Substitutions in a minibinder against a bacterial methylated-DNA–protein-cysteine methyltransferase

The target, a bacterial methylated-DNA–protein-cysteine methyltransferase, has the sequence: MDKVISYQYYKCPVGELIIGAYDGQLCICDWRYRKMRSTVDKRIMTLLKAEMVEEDSPVIAKCITQLEGYFARSLKEFDLPLLMVGSAFQQSVWEALVAVPYGRTVSYLELARQLENEGAIRAVASANGANALAIIVPCHRIIGSDGDLTGYAGGLPAKKKLLELEGMSRQTQLF

The starting design, a minibinder of 65 residues, has the sequence: DPPEIEERIGRFRIKRRPLEGGRVIVRVIHKDPDGLLPRVIHVVPERDLPRALRAIRRAVRRALQ

Here is the predicted structure of the unmutated complex.
């Protein structure tokens, strides 16, 4: 019996996400409307040897609940099993991204240095753009060395809004 | 690289290391060195680590049956 990738759509304040799970693990949380939608989906379906089926899953429901908390500024850290579907290099970039704290940014160069591969800035940018777990693996937190937002799969307005959301703390607002 | 703590349950390795901000990254890795399976990653606050590890260990043991 072949396993499937269960998926649902979720509208958030800054766009619409497709949220997918395989074997109880989150493998997709990504902008429904983006360049390379089919390329990213094909990679995941091919590597997992699975079709995508629109149906509910407990981990999708948990992801949506946590996203609601994130956009309400009541949750800063996600607690979800993340299935990173990609090459070993892509996984190393995404693992480094997940370490970038809420409200912080890194440059492509800084991330390449963390991977001990300064010559790989273009490859780091490519892996960042191939991230299928938006927000949770925080590809919006990577920017140009000069502070330029450069690009984002969900569009620059969404990236700006995510960074603005994370730049305010509830503690600062209260006092 | 920062020091990692590792435990093994069957063919699975559970590696963890601290991150900034009082978080811990936990990686569940299949031992098969030729495997192409994606890694499963959890990021949890340090105070929740014991509970998270218990749940991860249960899931790994279930996968071994």
């Amino acid at each position: 019996m072949d396993k499937v990738i269960s998926y649902q759509y979720y509208k958030c304040p800054v766009g619409e996400l497709i949220i997918g799970a395989y074997d109880g693990q989150l493998c997709i949380c990504d902008w429904r409307y983006r360049k390379m939608r089919s390329t990213v989906d094909k990679r995941i379906m091919t590597l997992l040897k699975a079709e995508m089926v629109e149906e509910d899953s407990p981990v999708i429901a948990k992801c949506i609940t946590q996203l609601e908390g994130y956009f309400a500024r009541s949750l800063k850290e996600f607690d979800l099993p993340l299935l990173m579907v990609g090459s070993a290099f892509q996984q190393s970039v995404w693992e480094a991204l997940v370490a970038v704290p809420y409200g912080r940014t890194v440059s492509y160069l800084e991330l390449a240095r963390q991977l001990e591969n300064e010559g790989a800035i273009r490859a780091v940018a490519s892996a960042n753009g191939a991230n299928a777990l938006a927000i949770i693996v925080p590809c919006h937190r990577i920017i140009g060395s000069d502070g330029d937002l450069t690009g984002y799969a969900g569009g620059l307005p969404a990236k700006k809004k995510l960074l603005e959301l994370e730049g305010m703390s509830r503690q600062t607002q209260l006092f | 690289d920062p020091p990692e703590i590792e435990e093994r349950i069957g063919r699975f390795r559970i590696k963890r290391r601290p991150l900034e901000g009082g978080r811990v990254i936990v990686r569940v890795i299949h031992k098969d060195p030729d495997g192409l399976l994606p890694r499963v990653i959890h990021v949890v606050p340090e105070r929740d680590l014991p509970r998270a590890l218990r749940a991860i260990r249960r899931a790994v043991r279930r996968a071994l049956q």

The site centres on a target strand running from Leu82 to Met84. The binder's fourth strand pairs with it through backbone hydrogen bonds, from binder Arg39 to target Met84 and from binder Ile41 to target Leu82. Nearby, a target helix presents Gln91, Glu95, Val98 and Ala99, while target loop residues Glu77 and Arg104 form salt bridges with binder Arg23 and Glu20, respectively. All structures and binding outcomes described here are computed predictions, and none is measured. Each design makes its substitutions in the running best, which at first is the starting binder.

R39Y, in the fourth strand, seems to hurt predicted binding. The original arginine hydrogen-bonds to target Gln91 and forms a salt bridge with target Glu95. Tyrosine keeps the backbone bond to target Met84 and still lies against Gln91, but its side chain now makes a hydrogen bond to Glu95 in place of those polar links. The rigid ring may suit this space poorly, and the substitution is dropped.

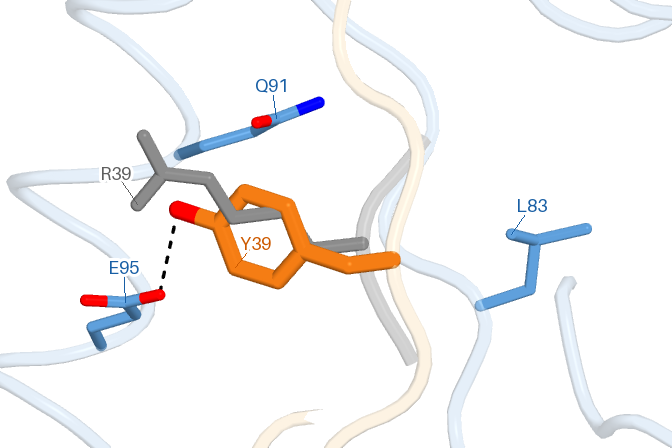
R39Y is shown beside target Leu83, Gln91 and Glu95, with the old side chain in gray, the new one in orange and target residues in blue. These views use one predicted model apiece and draw its polar contacts as dashes; the text counts only contacts that most of the models share.

Predicted binding after I41P is far weaker. Binder Ile41 bonds to the backbone of target Leu82 and rests its side chain against target Met84 and Glu95. With proline, the prediction yields no reliable placement of the binder. Proline has no amide hydrogen and fits strands poorly, so it probably disrupts the pairing between the two proteins. The starting design stays.

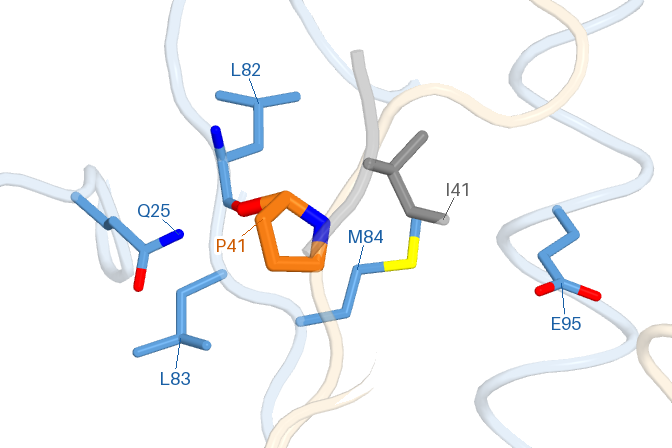
I41P is shown with target Gln25, Leu82, Leu83, Met84 and Glu95.

Modelling R39Y together with V40R places the design below the running best. Binder Arg40 touches target Gln25 as the valine did, but binder Tyr39 retains only a contact with target Gln91. The backbone bonds to target Met84 and Leu82 disappear, as do the contacts of binder Pro38 with target Val85 and binder Val43 with target Val98. Loosened strand pairing is a plausible cause, although R39Y is unfavorable alone and the share due to V40R is unclear.

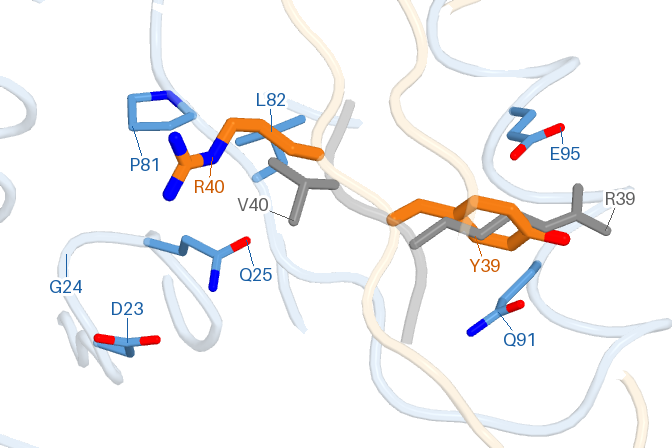
R39Y and V40R are shown with target residues including Gln25, Leu82, Gln91 and Glu95.

R27P, in the third strand, is predicted to render the binder less potent. Binder Arg27 lies along target Glu95 and pairs with its charge, whereas proline hardly reaches it. Binder Ile25 gains a contact with that glutamate, which does not make up the difference. The lost salt bridge, strain from proline in a strand, or both could be responsible.

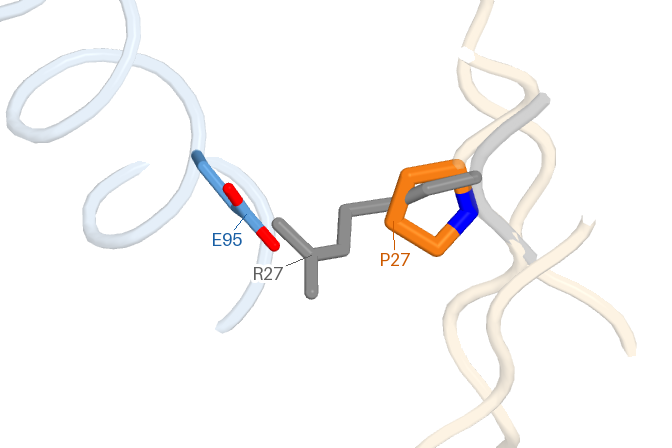
R27P is shown with target Glu95.

Versus the running best, I25L is expected to bind about equally well. Isoleucine at this third-strand position only grazes target Val98, and leucine grazes target Glu95 and Val98. Exchanging similar hydrophobic side chains at so light a contact appears to change little, and the isoleucine is retained.

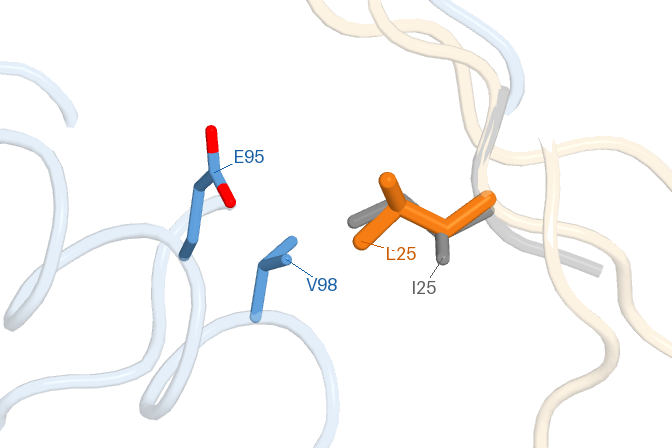
I25L is shown with target Glu95 and Val98.

P38M, in the fourth strand, seems to help predicted binding greatly. The proline sits against target Leu83 and Val85. Methionine keeps the Leu83 contact, gives up Val85 and reaches target Tyr22 and Leu48. Its long, flexible, nonpolar side chain probably fills a hydrophobic patch that proline cannot span, and removing proline may also ease the strand's geometry. This design becomes the running best.

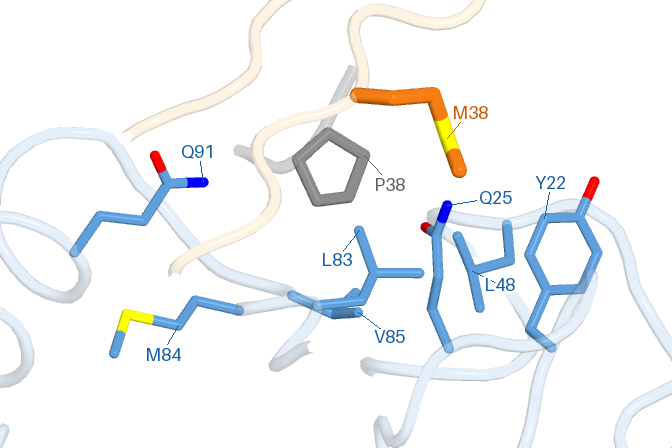
P38M is shown with target residues including Tyr22, Leu48, Leu83 and Val85.

Computed binding after D34W is weaker. In the running best, this binder loop aspartate forms a salt bridge with target Lys3. Tryptophan instead leans against target Lys49. Trading a charge pair for a very bulky ring may be costly in this loop, although the contacts do not separate the effect of charge from that of size. The aspartate is kept.

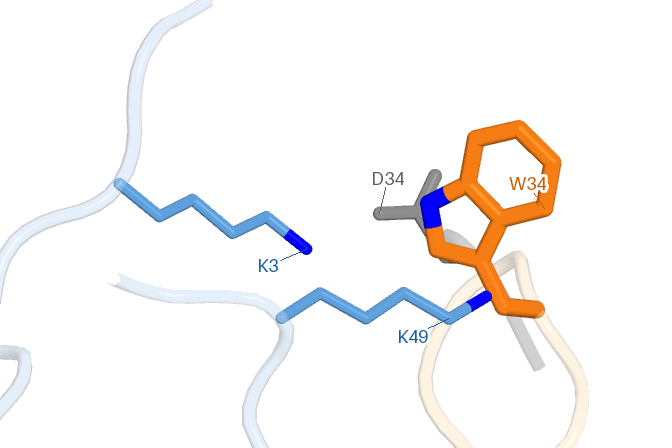
D34W is shown with target Lys3 and Lys49, with the old binder laid onto the new pose.

Modelling I25M with V40I places the design roughly level with the running best. Binder Met25 makes fuller contact with target Glu95 and Val98, and binder Ile40 adds target Leu83 to the valine's contacts with target Gln25 and Pro81. Elsewhere, binder Leu19 and Arg23 lose their hold on target Ala99, and binder Ile41 loses its contact with Glu95. The gains and losses may cancel, and neither substitution is carried forward.

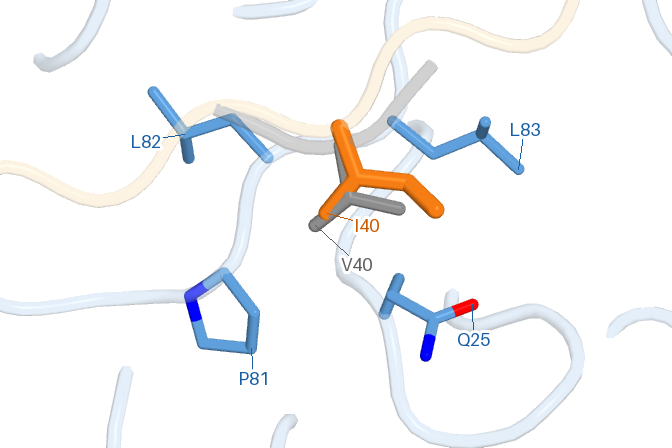
V40I is shown with target Gln25, Pro81, Leu82 and Leu83.

R39I leaves the binder's predicted potency about the same. In the running best, binder Arg39 touches and hydrogen-bonds to target Gln91 but no longer shows its salt bridge to target Glu95. Isoleucine gives up the side-chain hydrogen bond while staying against Gln91 and preserving the backbone bond to target Met84. This suggests that the position does not need a positive charge. The running best is unchanged.

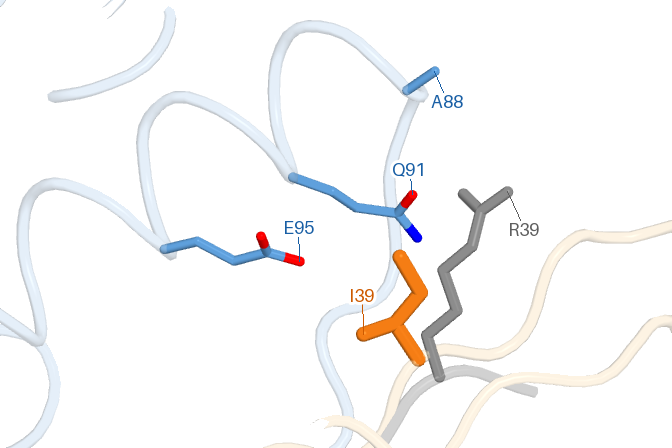
R39I is shown with target Ala88, Gln91 and Glu95.

Versus the running best, P18R with V40L is predicted to bind far worse. Binder position 18, in the second strand, has no consistent contact with the target as either proline or arginine. Binder Leu40 keeps target Gln25 but exchanges target Pro81 for Leu83, and binder Ile41 gains a contact with target Leu82. These modest shifts do not explain so large a drop, and neither substitution can be singled out.

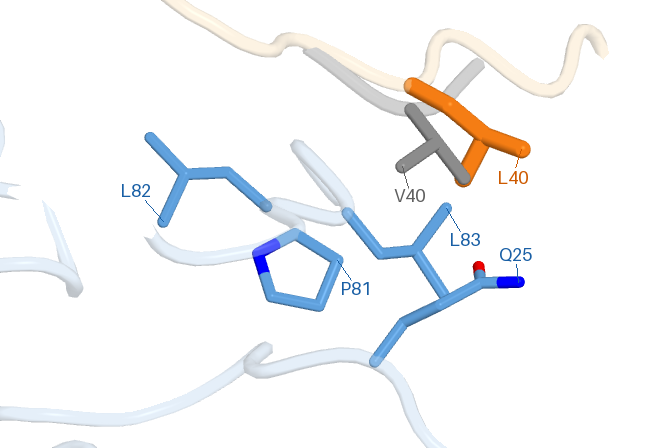
V40L is shown with target Gln25, Pro81, Leu82 and Leu83.

R23Q with R39K seems not to matter for predicted binding. In the third strand, binder Gln23 still lies against target Glu77 but lacks the arginine's hydrogen bond to the backbone of target Ala99. Binder Lys39 keeps the backbone bond to target Met84 and leaves target Gln91 for a salt bridge with target Glu95. The new charge pair may offset the lost hydrogen bonds. Neither substitution is kept.

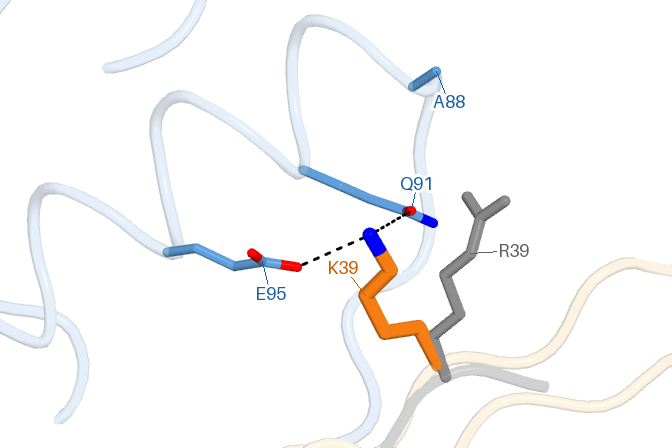
R39K is shown with target Ala88, Gln91 and Glu95.

Predicted binding after R39T with I41V is stronger. Binder Thr39 hydrogen-bonds to target Gln91 with a much shorter side chain than arginine. Binder Val41 still rests on target Met84, though it no longer touches target Glu95, and the backbone bonds to target Leu82 and Met84 persist. Neither residue gains a contact that would explain the improvement. Small β-branched residues favor strands and may steady the pairing, but the credit belongs to the two substitutions jointly. Both join P38M in the new running best.

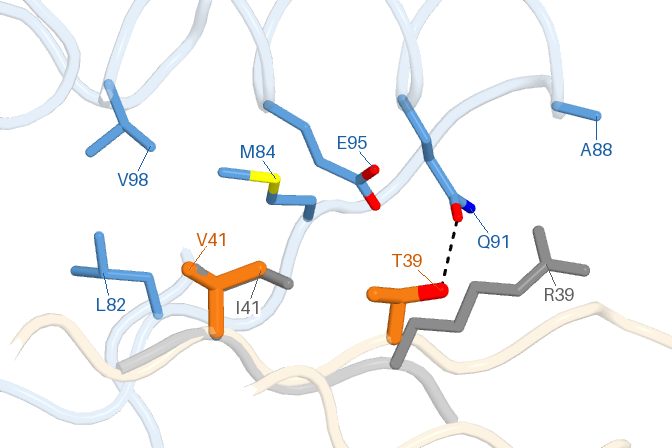
R39T and I41V are shown with target residues including Leu82, Met84, Gln91 and Glu95.

Modelling D34Y places it about level with the running best. Binder Asp34 now lies against target Lys49 and forms a salt bridge with it. Tyrosine keeps the contact without the charge pairing, so that salt bridge appears dispensable. The earlier tryptophan result may therefore reflect its larger ring or the different design it was made in. The aspartate stays.

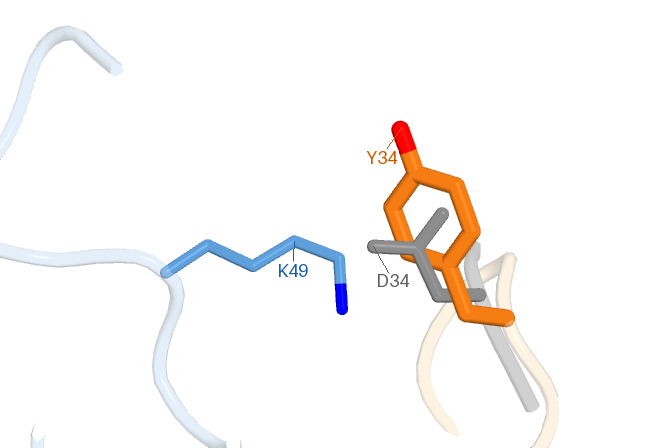
D34Y is shown with target Lys49.

R27H with T39V is predicted to render the binder less potent. Binder His27 still touches target Glu95 but offers a hydrogen bond in place of the salt bridge. Binder Val39 keeps the backbone bond to target Met84 and touches target Gln91, but has no hydroxyl to bond with it. Either lost polar interaction could matter. The earlier tolerance of isoleucine at position 39 points tentatively toward position 27, and both substitutions are dropped.

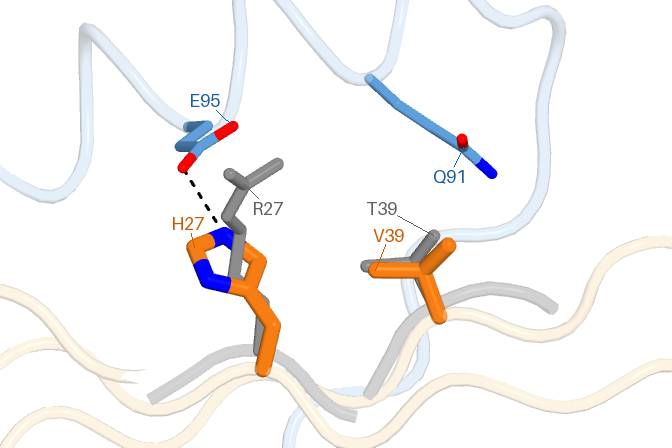
R27H and T39V are shown with target Gln91 and Glu95.

Versus the running best, R27K with D34S is expected to bind about equally well. Binder Lys27 preserves both the close contact and the salt bridge with target Glu95, which fits the idea that a positive charge is what counts there. Binder Ser34 loses the salt bridge to target Lys49 and only brushes that residue, again suggesting that this loop interaction contributes little. The running best is retained.

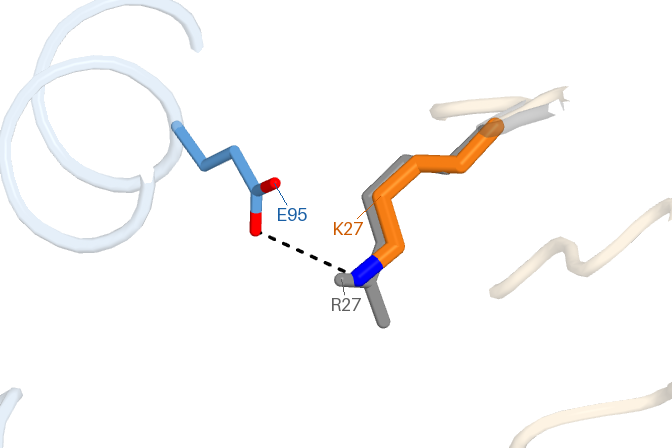
R27K is shown with target Glu95.

L19R with E20R seems to hurt predicted binding severely. In the second strand, binder Arg19 keeps the leucine's contact with target Ala99, and adds a salt bridge to target Glu77 and a hydrogen bond to the backbone of target Val98. In the adjoining loop, binder Arg20 touches target Pro101 but puts a positive charge near target Arg104, with which the glutamate had paired. Binder Leu37 gains contacts with target Ala88 and Gln91, while binder Arg23 loses its bond to Ala99 and binder Val43 loses Val98. Charge repulsion is a plausible cause of the drop, although neither substitution is tested alone.

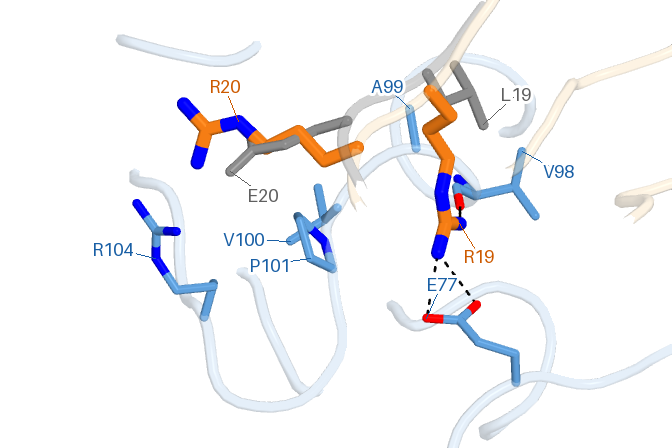
L19R and E20R are shown with target residues including Glu77, Val98, Ala99, Pro101 and Arg104.

The best design overall carries P38M, R39T and I41V, and is predicted, with a confidently modelled interface, to bind far better than the start. Its sequence is: DPPEIEERIGRFRIKRRPLEGGRVIVRVIHKDPDGLLMTVVHVVPERDLPRALRAIRRAVRRALQ

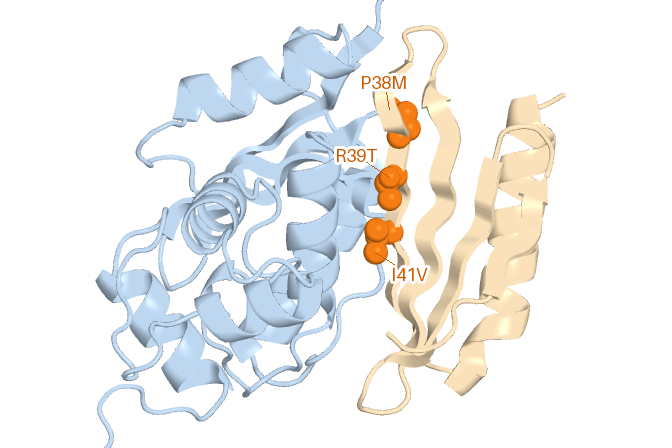
The whole final complex is shown with the target in pale blue, the binder in pale orange and the side chains that differ from the start as orange spheres.

For this target, the predictions favor a binder strand that pairs with target Met84 and Leu82 through the backbone of binder positions 39 and 41. The clearest single gain comes from methionine at binder position 38, whose nonpolar side chain lies against target Leu48 and Leu83. Threonine at 39, bonded to target Gln91, and valine at 41, resting on target Met84, are favored as a pair, and no tested design improves on valine at 40.

Around that strand, the predictions favor complementary charges: arginine or lysine at binder position 27 facing target Glu95, and probably glutamate at binder position 20 facing target Arg104. Binder positions 25 and 34 are more permissive. The choices to avoid in the binder are proline at 27 or 41, tyrosine at 39, tryptophan at 34, and the combinations R27H with T39V, P18R with V40L, and L19R with E20R.